Biochemist: The target is a eukaryotic MIP18 family-like domain-containing protein: MDNPNPLLRSQTERPIVKQTPTPSITSIDPLDVYDFIREIKDPEHPYTLEDLMVVKEELVKVKRDEERKIEVVQVTFVPTVPHCSLASLIALCIREKLINELPLGTKIVVEVAEGSHQNEGELNKQINDKERVHAALENPNLYPLIRECIKIPHM

The starting minibinder is: PPPPYSNKALIALLVAVNLFFLPGGDPSEAIKREMRELYEQLSPEVRAQFERYKKESEAWYEEWRRRQ

Predicted complex (target, then binder):
């Protein structure tokens, strides 16, 4: 069924990307990154990450690693849950969404906000452990759950 | 009965297995306590479901590692 109200997104007030005196013109736009993750469903609540203020525009940063010649996207989020495992699921959903939307070779760093979780150090280590994350995102017992959270109904 | 993926304790346990408890993991005592508390919340039917998923994830991970 078609959505008869196409204006919902256009009614949202958000900052316009400002022109900056930046020498690089090929960088990834932080506002586009935010738009990719804002509608991810929270695993614990019937709301999106934006609705729950888990993700915020100002907590998305993009920089270039000149030594490796790659773009680095860093997303910091504020978990809604005390459980490390559910906070980790949020991080996996953010990472999977961005892997699918961003150019190949982009480095993605996902971290919990400083002071936002009792075990933030362990969380940040595990959600950025490349082998563990890669295995988790390919595991058929976990991947469908991640797909459900990041899937946007469309047709 | 609710869909399997709406059970928050089951979901949390599955994520913890995949991130913290598969071979090479070194979970803290806080994470181990979280797992026990979550497991105790499950009905016997859901515990059996979790044990099946855990066993499948362990087998899958061993095979996945061989291909790397």
């Amino acid at each position: 069924m078609d959505n008869p109200n196409p204006l919902l997104r256009s009614q949202t007030e958000r900052p316009i990307v400002k022109q900056t005196p930046t020498p690089s013109i090929t960088s990834i736009d932080p506002l586009d990154v935010y738009d990719f993750i804002r509608e991810i469903k929270d695993p614990e609540h019937p709301y999106t990450l934006e609705d729950l203020m888990v993700v915020k525009e100002e907590l998305v940063k993009v920089k270039r690693d000149e030594e490796r010649k790659i773009e680095v996207v860093q997303v910091t989020f504020v978990p809604t849950v005390p459980h490390c495992s559910l906070a980790s699921l949020i991080a996996l959903c953010i990472r999977e969404k961005l892997i699918n939307e961003l150019p190949l070779g982009t480095k993605i760093v996902v971290e919990v906000a400083e002071g936002s979780h009792q075990n933030e150090g362990e969380l940040n280590k595990q959600i950025n452990d490349k082998e563990r994350v890669h295995a988790a995102l390919e595991n058929p017992n976990l991947y469908p759950l991640i797909r459900e959270c990041i899937k946007i109904p469309h047709m | 009965p609710p869909p399997p993926y709406s059970n928050k304790a089951l979901i949390a346990l599955l994520v913890a297995v995949n991130l913290f408890f598969l071979p090479g993991g070194d979970p803290s005592e806080a994470i181990k306590r979280e797992m026990r508390e979550l497991y105790e919340q499950l009905s016997p039917e859901v515990r059996a479901q979790f044990e099946r998923y855990k066993k499948e994830s362990e087998a899958w991970y061993e095979e996945w590692r061989r291909r790397q």

Structural biologist: Every structure and binding outcome here is computed from modeled complexes, not measured.

Biochemist: Judge P27D/I31K, where binder P27 grazes target E122 and binder I31 rests on C84 and E122. Does predicted binding drop?

Structural biologist: Yes, it drops. Neither replacement keeps a steady contact, and the binder shifts. Added charge may suit this patch poorly. We keep the starting design.

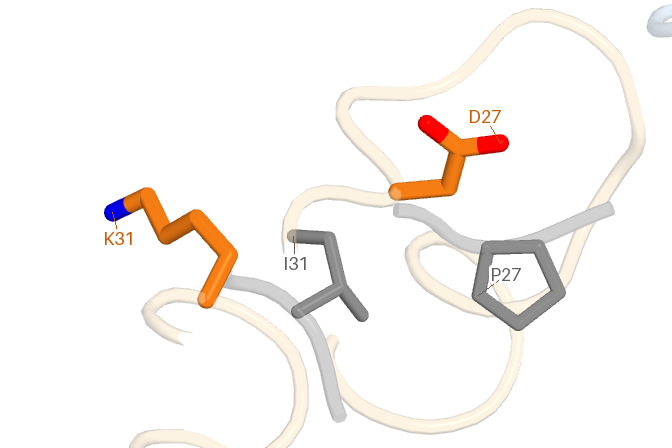
P27D/I31K, with the old binder overlaid on the new pose; close-ups show old side chains gray, new ones orange and target residues, when near enough, blue. Only one of the repeated predictions is pictured each time, with dashes for its possible hydrogen bonds; the text counts only contacts that most of the models share.

Biochemist: Binder N18 hydrogen-bonds to target N139 and touches L142, while binder W64 lies against E131, H134 and A135 and bonds to E138. What's the predicted verdict on N18L/W64D?

Structural biologist: No real change. L18 packs against A136, N139 and L142, perhaps compensating for D64 hardly reaching H134. Neither edit stays.

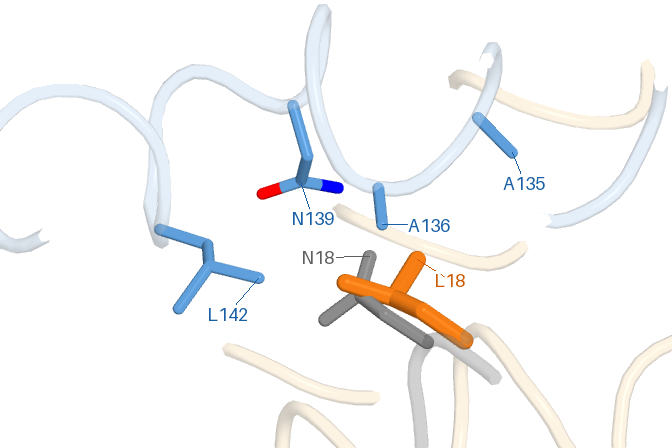
N18L beside target A136, N139 and L142.

Biochemist: Would I31N/Y61W disrupt modeled binding? Binder I31 contacts C84 and E122, and Y61 contacts A135.

Structural biologist: No, it looks undisturbed. N31 hydrogen-bonds to target Q126, possibly offsetting lost packing, and W61 still meets A135. Neither is kept.

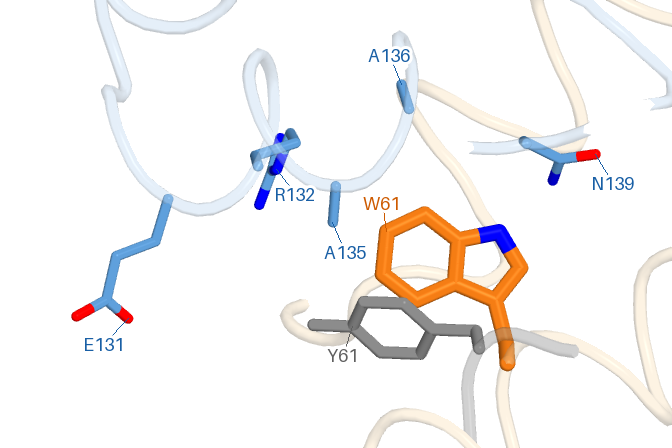
Y61W near target E131, R132 and A135.

Biochemist: Binder V15 sits against target S85, S88 and L89, and Y61 against A135. Does V15Y/Y61S lower predicted binding?

Structural biologist: Yes, so we discard it. Y15 reaches L92 and L142 and bonds to the S88 backbone, but S61 loses contact, and hydrogen bonds to S85 and R132 disappear. The tyrosine may be too bulky.

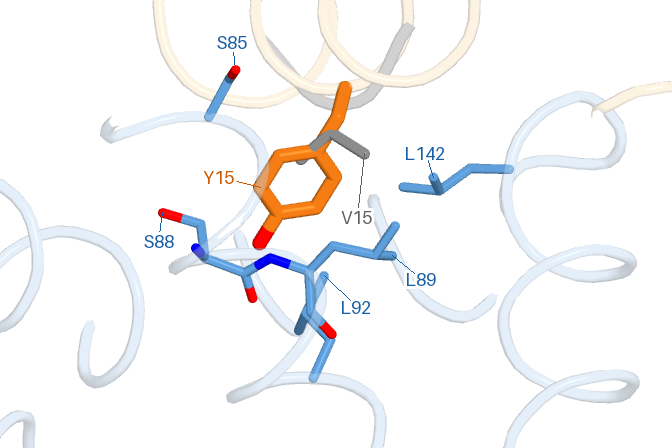
V15Y among target S88, L89, L92 and L142.

Biochemist: What's the prediction for N18R/W60Q? Binder N18 bonds to N139, and W60 covers target A135 and E138 through P140.

Structural biologist: Weaker binding, so neither stays. R18 bonds to the A135 backbone, Q60 touches only P140, and binder S57 loses its bond to N139. The long arginine may unsettle this corner.

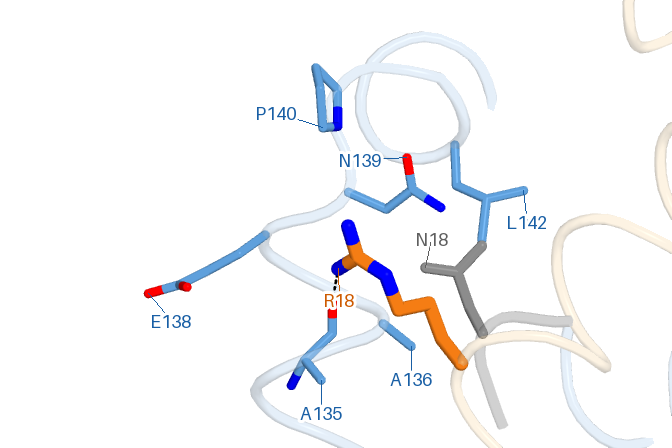
N18R near target A135, A136 and N139.

Biochemist: Binder K8 touches target E44 and bonds to its backbone, while L19, also in the first helix, meets L92 and R132. Would K8L/L19I disrupt binding?

Structural biologist: No, it enhances predicted binding and becomes the best design so far. L8 gives up the bond but packs against both E44 and L86, and I19 fits against S88, L92 and Q126. Better nonpolar packing is plausible, from either edit or both.

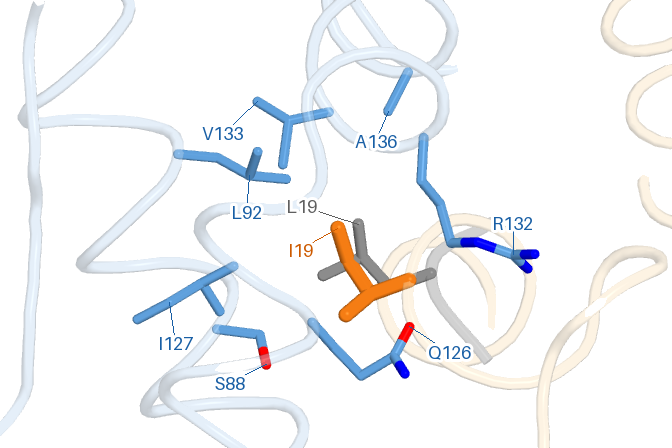
L19I among target S88, L92, Q126 and R132.

Biochemist: Judge P27R/E34N. Binder P27 skims E122, while E34 rests on target H83 and C84 and hydrogen-bonds to the C84 and S85 backbones and to S85's side chain. Does modeled binding drop?

Structural biologist: Yes, and we reject the pair. R27 finds no steady partner, and N34 holds only H83. Shorter and uncharged, asparagine probably cannot reproduce glutamate's network.

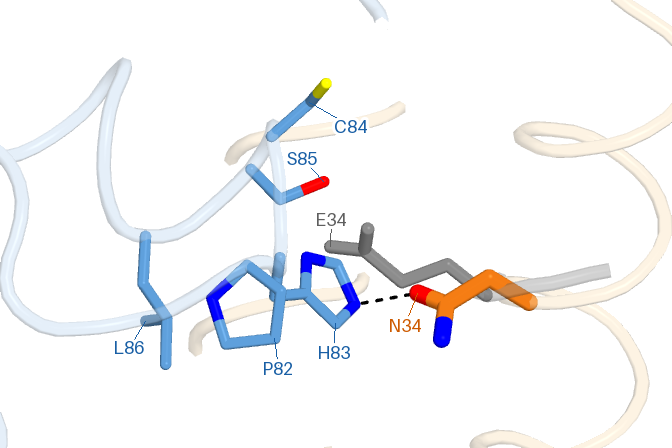
E34N beside target H83, C84 and S85.

Biochemist: And the verdict on A16L/A30V? Binder A16 only brushes target S85, and A30 brushes N119.

Structural biologist: Favorable: stronger predicted binding, so both carry forward. L16 packs against S85, while V30 just skims Q118 and N119. Leucine may fill spare room, though some packing elsewhere is lost.

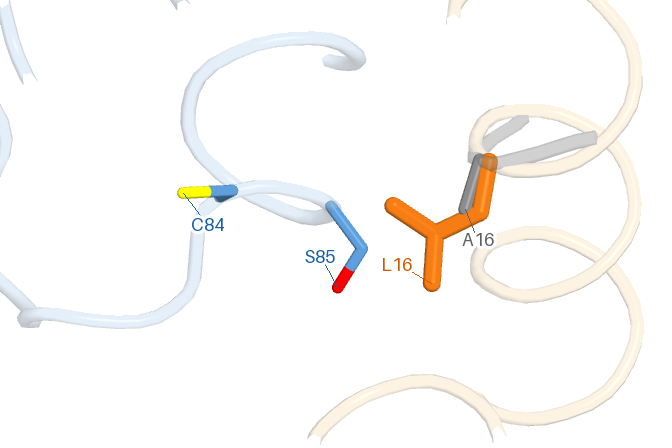
A16L beside target C84 and S85.

Biochemist: Binder loop residue P23 bonds through its backbone to target R132, and I31 leans on C84 and E122. Would P23R/I31F disrupt modeled binding?

Structural biologist: Yes, severely, so both go. R23 forms salt bridges with D129 and E131, but loses the backbone bond and brings positive charge close to R132. F31 adds L123, while binder F20 leaves E122. Repulsion, a looser loop or crowding could be responsible.

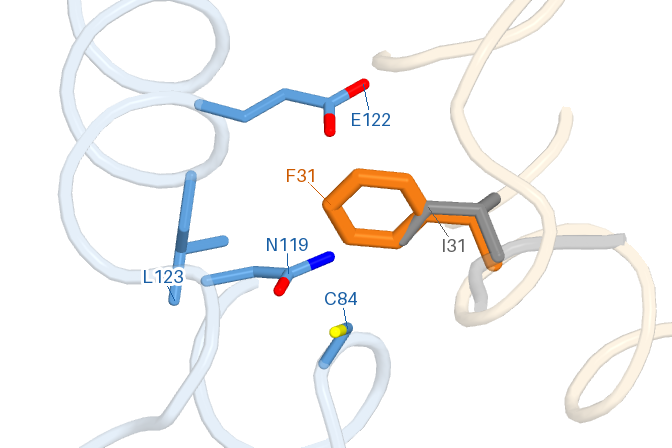
I31F near target C84, E122 and L123.

Biochemist: Binder Y5 now has no steady contact, and W60 lies along target E138, N139 and P140. Does Y5F/W60L reduce predicted binding?

Structural biologist: No, it climbs, and both are kept. F5 has no steady partner either, and L60 touches only P140, but binder L14, V15 and I19 gain N141, L142 and R132, respectively. The first helix may settle better. Smaller size alone is an unlikely explanation, since glutamine at 60 appears in a weaker design.

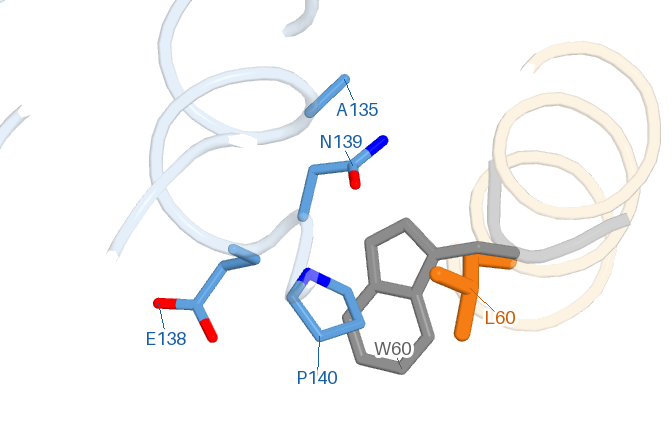
W60L beside target E138, N139 and P140.

Biochemist: What's the computed verdict on V30A/E62R? Binder V30 now rests on target N119, and E62 has no regular partner.

Structural biologist: Essentially unchanged, so neither is adopted. A30 hardly reaches N119, and R62 makes no steady contact, suggesting that valine's packing adds little.

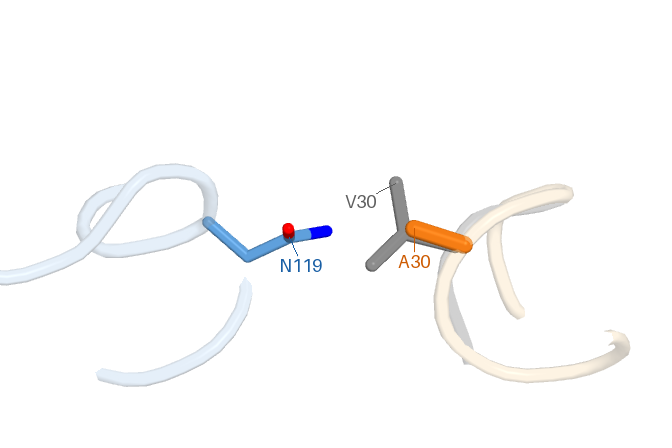
V30A beside target N119.

Biochemist: Would P4L/E62R disturb modeled binding? Neither binder residue steadily touches the target.

Structural biologist: No, it looks much the same. L4 meets target E148 and C149, and binder F5 gains P43 and C149, while R62 stays unengaged. These peripheral contacts seem to add little, and the edits are set aside.

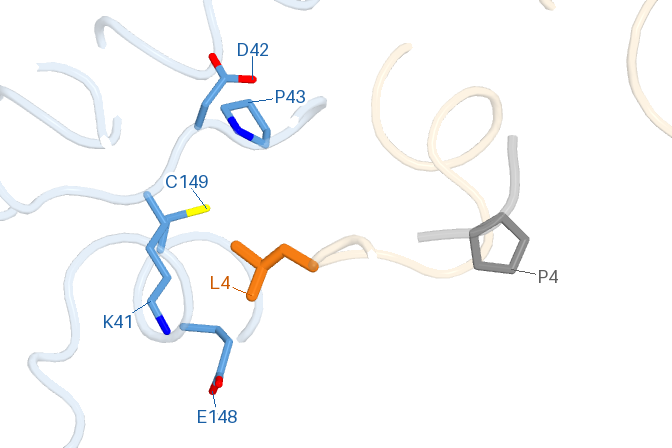
P4L near target E148 and C149, with the old binder overlaid on the new pose.

Biochemist: Judge P1Y/P27L, where binder P1 has no steady contact and P27 grazes target E122. Does predicted binding drop?

Structural biologist: Yes, sharply, and we discard it. The binder cannot be placed reliably, so contacts offer no explanation. Every pair replacing P27 has fared worse, hinting that proline shapes this loop.

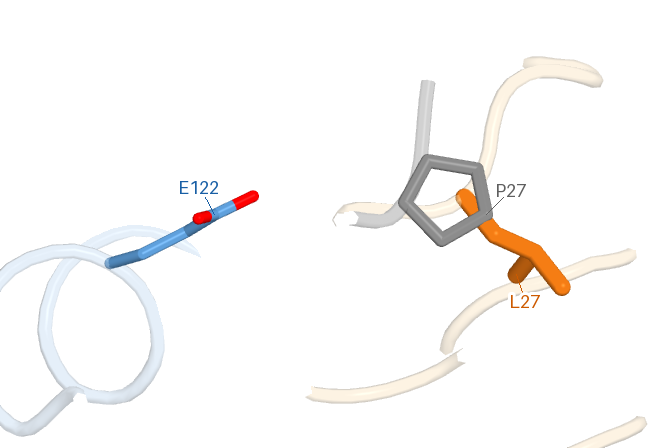
P27L with target E122.

Biochemist: How about P2H/G24T? Binder P2 holds nothing steadily, and G24 brushes target R132.

Structural biologist: Unfavorable: weaker predicted binding, so neither stays. H2 finds no steady partner and T24 still skims R132, but that arginine's backbone partner on the binder switches from P23 to I19. The loop may need glycine's flexibility.

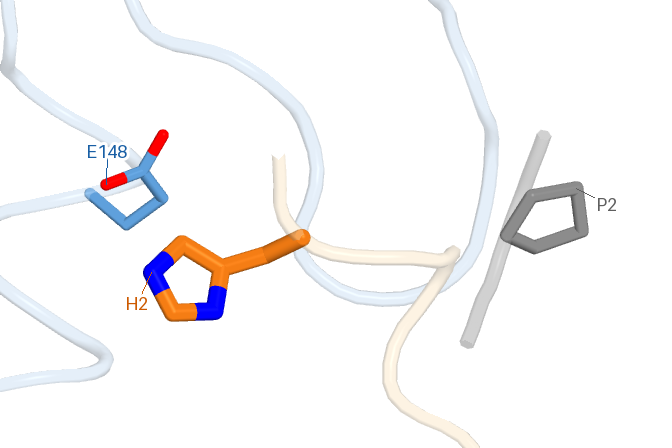
P2H near target E148, with the old binder overlaid on the new pose.

Biochemist: Binder N18 touches target A136 and bonds to N139, and L22's backbone bonds to R132. Would N18S/L22V disrupt modeled binding?

Structural biologist: Yes, badly, and both are dropped. Neither replacement keeps a steady contact, and binder I19 leaves L92. Serine may be too short, given that leucine is tolerated at 18, and branched valine may distort the loop.

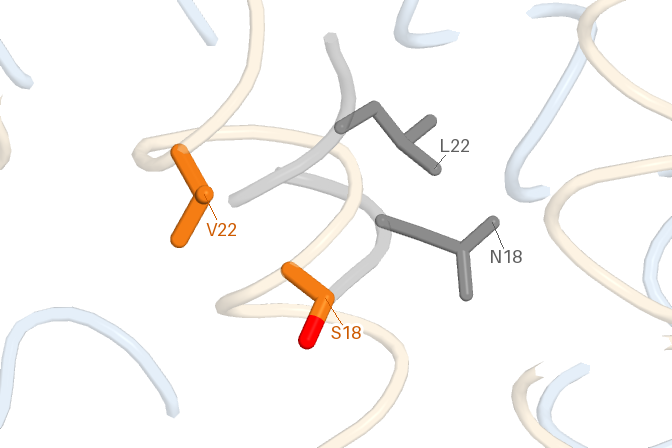
N18S/L22V, with the old binder overlaid on the new pose.

Biochemist: Binder I11 packs against target L145, and V30 against N119. Does I11L/V30L lower predicted binding?

Structural biologist: Yes, steeply. Both leucines keep those partners, and binder I31 loses E122, but so small a change in contacts doesn't explain the fall. Neither is kept.

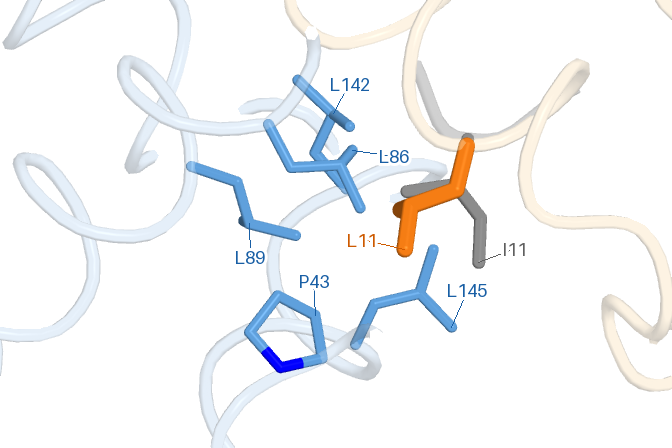
I11L near target L86, L89 and L145.

Biochemist: Which design is best overall?

Structural biologist: The one carrying Y5F/K8L/A16L/L19I/A30V/W60L, predicted to bind far better than the start: PPPPFSNLALIALLVLVNIFFLPGGDPSEVIKREMRELYEQLSPEVRAQFERYKKESEALYEEWRRRQ

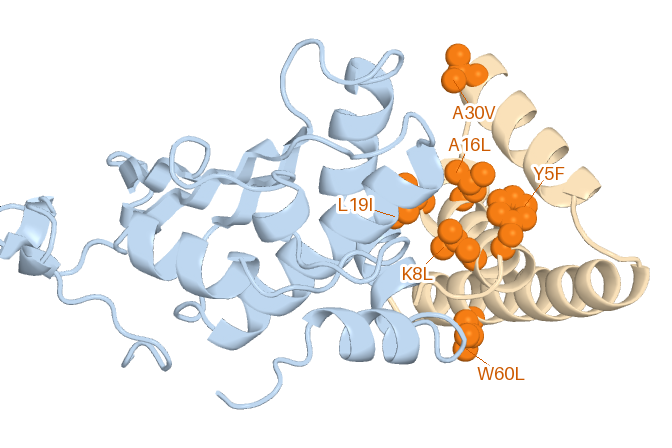
The final complex, with target pale blue, binder pale orange and side chains differing from the start as orange spheres.

Biochemist: So what does this target want?

Structural biologist: Since the edits come in pairs, individual preferences are inferences. The predictions favor medium-sized nonpolar side chains along the binder's first helix: L8 against target L86, I11 against L145, V15 against S88, L89 and L142, L16 against S85, and I19 against L92. Beside them, binder F20 covers E122 and Q126, I31 meets C84, and L60 meets P140.

They also favor keeping the polar anchors: binder E34 at target C84 and S85, N18 and S57 at N139, and the L22 and P23 backbones at R132. Leucine at 18 and asparagine at 31 appear tolerated.

The models argue against replacing binder loop residues 22 to 24 or P27, shortening E34, or using tyrosine at 15, arginine or serine at 18, lysine or phenylalanine at 31, or leucines at 11 and 30 together. Extra contacts or salt bridges alone do not ensure stronger predicted binding.